Interviewer: This site on a cysteine-rich CPCC domain-containing protein from the Terrabacteria group mixes greasy side chains, charges and exposed loop backbone. A helical minibinder has to cover the greasy parts without leaving polar groups stripped of water and unpaired.

The target is: MLFKKKYYVCLVCGFDRLRGPLYKNGLPDYSLICTCCAFQPGYDDLDQGYTFDTYRAEWLANGAEWFMKKEQPKHWDVKAQLKNIGIEL

The starting binder, 87 residues long, is: SLALFFYIRKKAQEMAEILKGSKDPLDDARDFVEEQYEIIRKEKDAEDRRFLMYVIKKIFLPVFKDTEDELDDIIDEYLEKLDEMDQ

Computed backbone of the complex, before any changes:
Amino acid sequence: MLFKKKYYVCLVCGFDRLRGPLYKNGLPDYSLICTCCAFQPGYDDLDQGYTFDTYRAEWLANGAEWFMKKEQPKHWDVKAQLKNIGIEL
Amino acid sequence: SLALFFYIRKKAQEMAEILKGSKDPLDDARDFVEEQYEIIRKEKDAEDRRFLMYVIKKIFLPVFKDTEDELDDIIDEYLEKLDEMDQ
């Protein structure tokens, strides 16, 4: 019997296998960096002044590249991933 | 571990400030990554080892915005060394 691991969704890019939520009880998890878009809660938004939307826009403008390139699935579709967070391109 | 994460992050943040004034920032970054690799490789969990390398990459990216490919090459070299440990 396989244990089902709980995953969380990156609210910036829609990557859906984060180990924890970006924010829990109103506090950022500084120990998270999104595998796909590199967003780091607390750092990119609180320290550097991005919002989820402005970080996403910059990431998309730069070609939606994966931060951890070796983790990119072979048949990855940015439009499908963004639907995980309700974003239509 | 969480303690190692905060240690590596702190050291990378300190080095990133040094790199801004460095005469050869890519060479200095390579030396730093080698130093952290010797600490990171002792971490038991393979996913944690790779994640700690990406912590360094994330913190160094703003310093190397015009030379991101060269930074990637450095980080990838040590990621390959970590992958070889797991075989």

How are candidates judged?

Designer: Every structure and every verdict on binding here comes from computation, and none from experiment. Each candidate is a mutation of the running best and is compared with it.

Interviewer: Take K58W, in the binder's third helix. The lysine lies against target I33, Y43 and F67, hydrogen-bonds to Y55 and the A38 backbone, and forms a salt bridge with D44. How does tryptophan do?

Designer: It comes out far behind in the prediction, with no reliable placement on the target. The bulky, neutral ring probably cannot fit where the slender lysine does, and it has no charge to offer target D44.

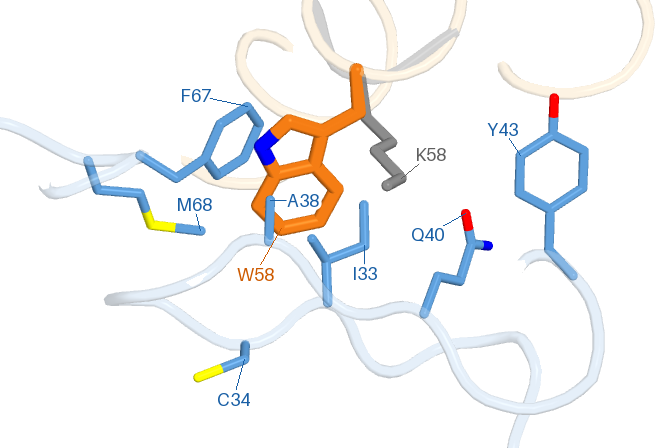
K58W is overlaid on the earlier pose near target I33, Y43 and F67, with the old side chain gray, the new one orange and target residues blue. In every panel, a dashed line is a polar contact in that particular model; the description keeps to bonds found in a majority of the models.

Interviewer: Binder L79, in the fourth helix, has no lasting contact with the target. What about L79D?

Designer: It is predicted to be very damaging, and the binding mode becomes uncertain. Contacts don't explain this. The leucine may support the binder's own fold, which a charged residue that forms helices poorly could disturb.

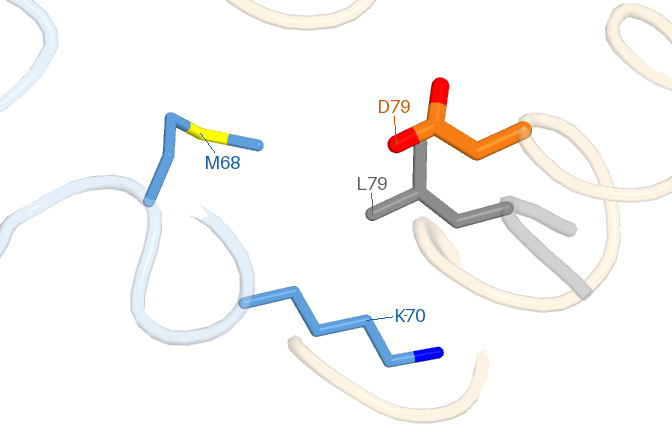
L79D is shown with target M68 and K70.

Interviewer: Next door, binder E80 forms a salt bridge with target K70. What does E80Q do?

Designer: It is predicted to be tolerated, about level with the start, so E80 stays. Glutamine keeps no consistent target contact, suggesting that this bridge contributes little, as is common for charge pairs exposed to water.

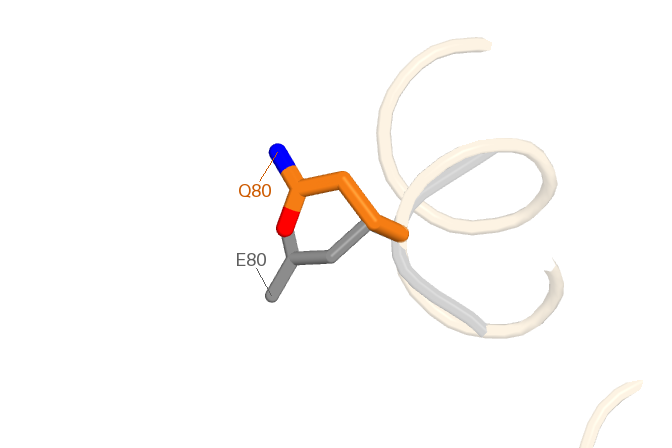
E80Q is shown with the old binder overlaid on the new pose and no target residue near enough to draw.

Interviewer: In the binder's first helix, R9 only grazes target Y30 and Q40. And R9Q?

Designer: That candidate is inferior by the score and has no dependable pose. Such light contacts hardly account for it, though arginine's reach or charge may help.

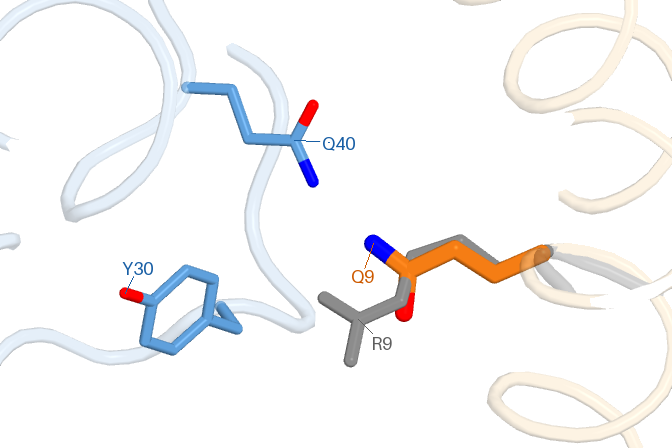
R9Q is overlaid on the earlier pose beside target Y30 and Q40.

Interviewer: K58Y replaces the lysine that reaches target D44 and the A38 backbone with an aromatic ring bearing a hydroxyl. How does it fare?

Designer: It is far inferior by the score, and no convincing complex emerges. A hydroxyl can donate a hydrogen bond, but on a rigid, uncharged ring it probably cannot stand in for lysine's tip.

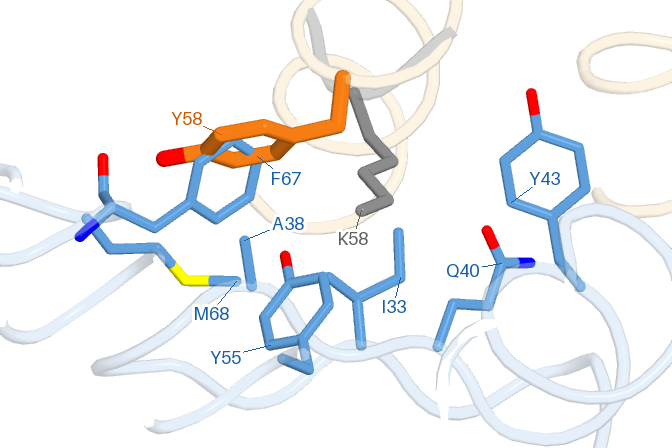
K58Y is overlaid on the earlier pose among target I33, A38, Y55 and F67.

Interviewer: What about L79Y, a large aromatic in place of the fourth-helix leucine that has no regular target partner?

Designer: The prediction puts it far behind and leaves its placement unresolved. Again, no lost contact explains it. Since aspartate and tyrosine both fare badly, I suspect the binder's packing needs something of leucine's size and greasiness.

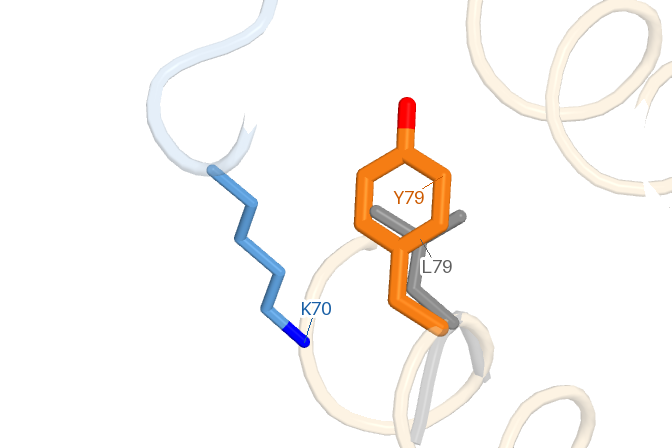
L79Y is overlaid on the earlier pose near target K70.

Interviewer: K58Q offers a flexible, polar side chain where lysine runs past target I33 and F67 to D44. What happens?

Designer: It is predicted to be highly damaging, with no trustworthy pose. Glutamine is shorter and neutral, so excess bulk seems not to be the only problem at this position. Reach and charge probably matter too.

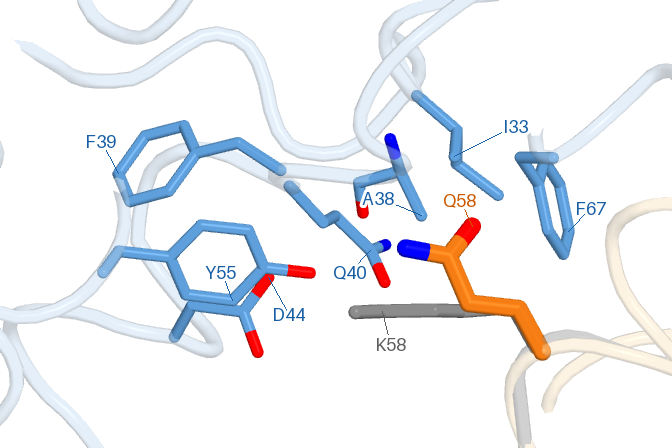
K58Q is overlaid on the earlier pose with target I33, A38, D44 and F67.

Interviewer: Further along the third helix, binder L61 rests on target F67. How does L61Y compare?

Designer: It comes out behind in the prediction, and its contacts can't be read with confidence. Aromatic rings can stack, but the space beside target F67 may suit a smaller, wholly nonpolar side chain.

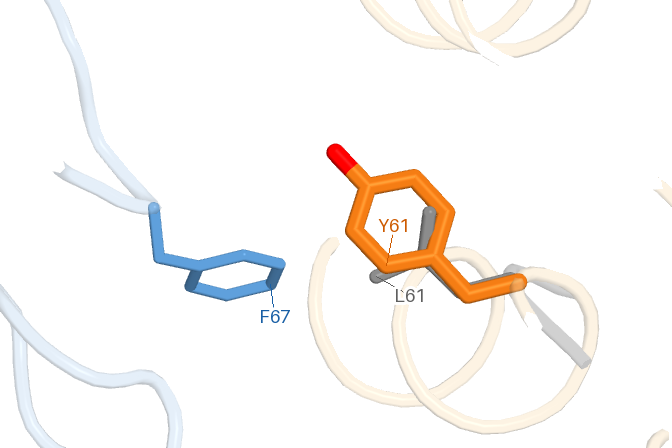
L61Y is shown beside target F67.

Interviewer: K58R keeps the positive charge of the lysine that pairs with target D44 and bonds to Y55 and the A38 backbone. What is the verdict?

Designer: Far inferior by the score, without a settled binding mode. Charge alone appears insufficient. Arginine's broad, flat end probably cannot meet those partners as lysine's compact ammonium group does.

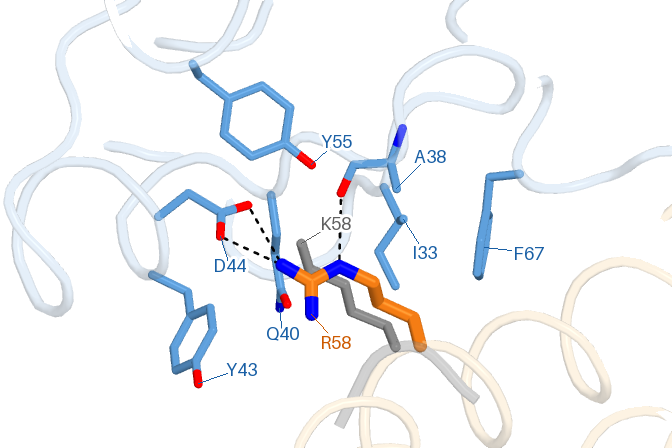
K58R is shown among target A38, D44, Y55 and F67.

Interviewer: Binder Y54, also in the third helix, lies against target F67 and M68. What does Y54M give?

Designer: It comes out far ahead in the prediction and becomes the running best. Methionine keeps those contacts and adds target I33. Its flexible, nonpolar chain probably molds to this patch more closely than a rigid ring can.

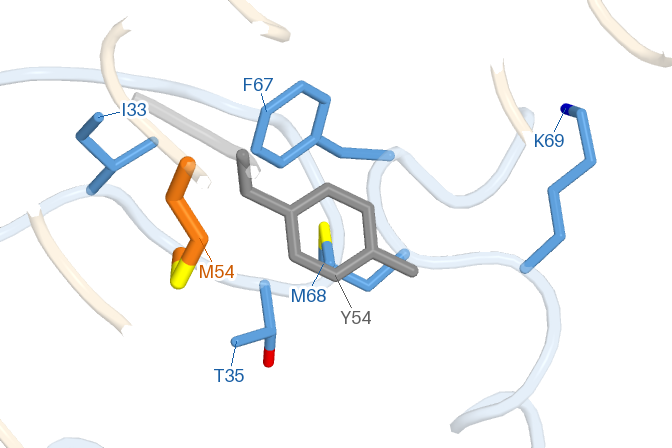
Y54M is shown with target I33, F67 and M68.

Interviewer: Near the beginning of the first helix, binder L2 makes no persistent target contact. And L2E?

Designer: The score is essentially unchanged, so L2 is retained. Glutamate finds no steady partner either, which suggests the position lies outside the working interface.

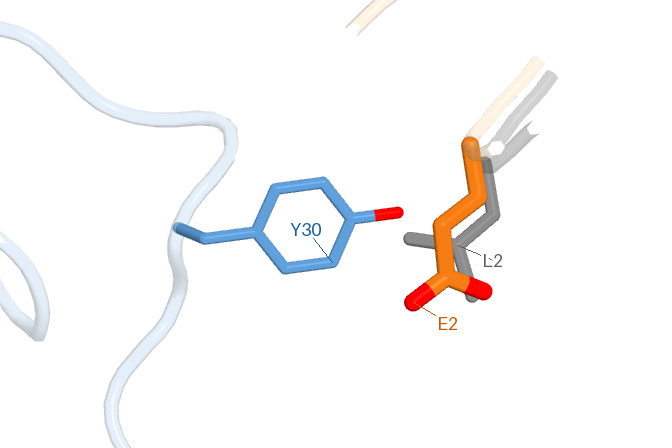
L2E is shown with target Y30.

Interviewer: Binder K57, in the third helix, hydrogen-bonds to the backbone of target F67 and leans on F67 and M68. How about K57R?

Designer: It is predicted to be strongly damaging. Arginine keeps the hydrogen bond and the F67 contact, but loses target M68 and sits close to the positive target K69. Poorer packing and charge repulsion are plausible causes.

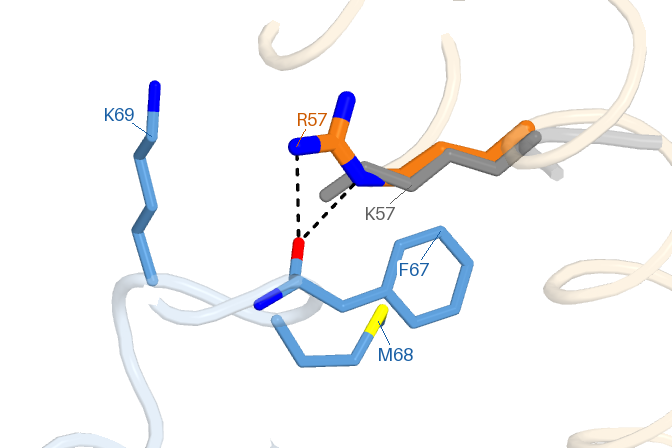
K57R is shown with target F67, M68 and K69.

Interviewer: On the same helix, binder I59 has no stable contact with the target. What does I59Q do?

Designer: It is superior by the score and joins Y54M in the running best. Glutamine only brushes target Y43, but binder R9 gains a salt bridge with target D47, and binder K58 recovers its hydrogen bond to target Y55, absent in the Y54M model. The benefit may be indirect, through a small shift in how the binder sits.

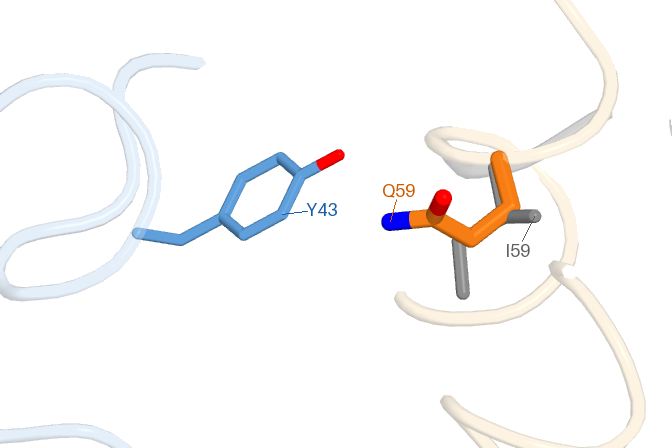
I59Q is shown beside target Y43.

Interviewer: Binder K58 now touches target I33, Q40, Y43 and F67, with polar links to A38, D44 and Y55. What about K58V?

Designer: It falls far behind in the prediction, and no clear pose remains. Valine is greasy like lysine's stem, but is presumably too short to fill the space and cannot make the polar links.

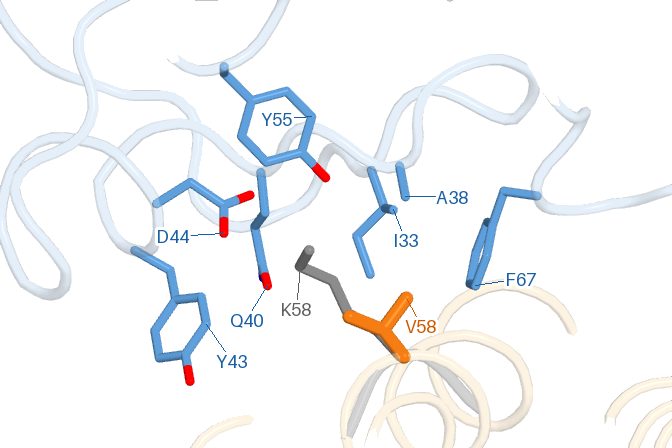
K58V is overlaid on the earlier pose among target I33, A38, D44 and Y55.

Interviewer: Binder F51, in the third helix, covers target loop residues S31, L32 and I33. How does F51N fare?

Designer: It is predicted to be highly advantageous and is carried forward. Asparagine still touches target I33 and hydrogen-bonds to the S31 backbone, probably satisfying a polar group that phenylalanine could only cover. Elsewhere, binder F5 gains contact with target S31, binder F6 meets target Y30, and binder Q13 hydrogen-bonds to target Y43, while binder K58 loses its Y43 contact. The smaller residue may let the first helix settle closer.

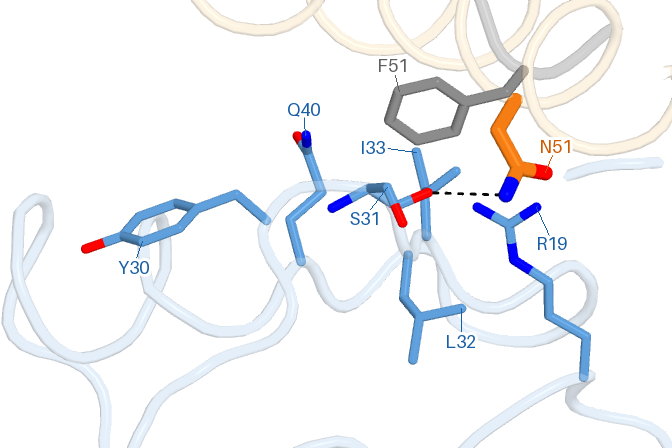
F51N is shown with target Y30, S31, L32 and I33.

Interviewer: Its neighbor, binder R50, forms a salt bridge with target E71. What happens with R50L?

Designer: It comes out about even in the prediction, so R50 stays. Leucine has no regular target partner, and binder K57 loses its contact with target M68. Apparently neither that contact nor the bridge is decisive, which makes repulsion the likelier explanation for K57R.

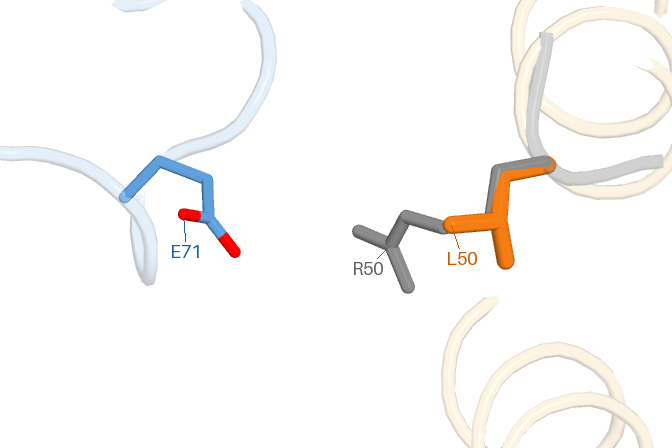
R50L is shown beside target E71.

Interviewer: In this running best, binder K58 lies against target I33, Q40 and F67 and still links to D44 and the A38 backbone. How does K58Y do in this setting?

Designer: It is far inferior by the score here too, with no reliable placement. The surrounding mutations don't seem to relieve the need for a slim, positively charged side chain.

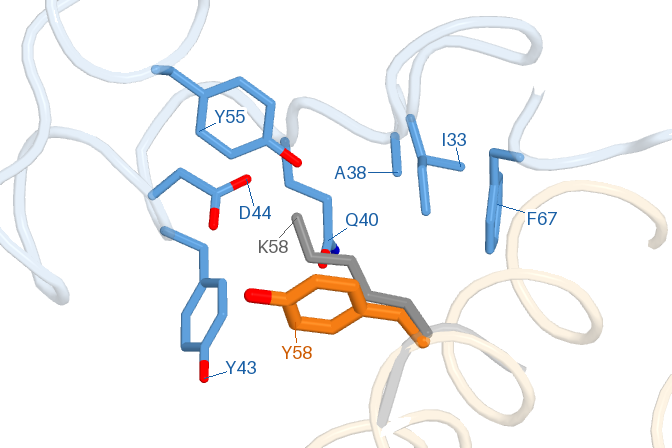
K58Y is overlaid on the earlier pose near target A38, Q40, D44 and F67.

Interviewer: In the first helix, binder F6 sits against target Y30. And F6Q?

Designer: It is predicted to be tolerated, with no clear gain, so F6 remains. Glutamine just skims target Y30, and binder K57 again loses target M68. The contact between the rings seems to add little.

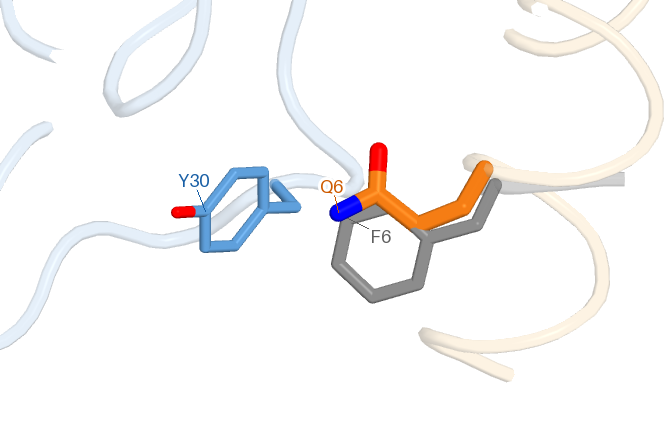
F6Q is shown beside target Y30.

Interviewer: Which candidate is the best overall?

Designer: Y54M/I59Q/F51N, which comes out far ahead of the start in the prediction and has a confidently modelled interface.

Its sequence is: SLALFFYIRKKAQEMAEILKGSKDPLDDARDFVEEQYEIIRKEKDAEDRRNLMMVIKKQFLPVFKDTEDELDDIIDEYLEKLDEMDQ

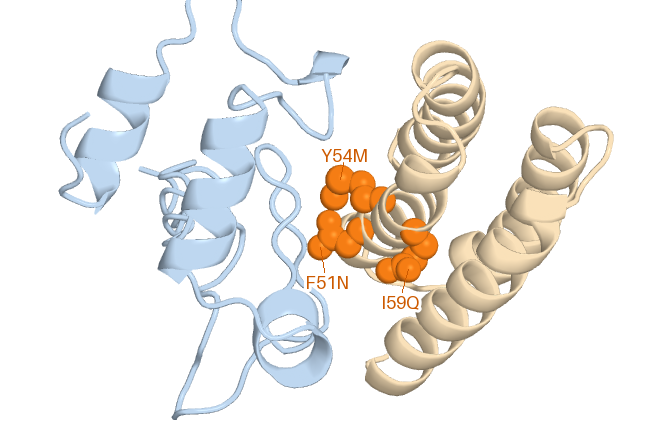
The whole final complex is shown with the target pale blue, the binder pale orange and the side chains that differ from the start as orange spheres.

Interviewer: So what does this target want from a binder?

Designer: The predictions favor an interface carried by the binder's third helix. At its center is lysine at 58, reaching target D44 and the A38 backbone. Around it they favor flexible, nonpolar methionine at 54 against target I33, F67 and M68, and small, polar asparagine at 51 for the target S31 backbone. Binder K57 and L61 flank target F67.

In supporting positions on the binder, they prefer glutamine at 59, arginine at 9 and leucine at 79, although direct contacts explain those preferences poorly. Binder positions 2, 6, 50 and 80 each accept the one substitution tried, even where it removes a salt bridge.

On the binder, the predictions argue against replacing K58, even with arginine, and against aromatic rings at 51, 54 and 61, aspartate or tyrosine at 79, and arginine at 57, where its charge approaches target K69.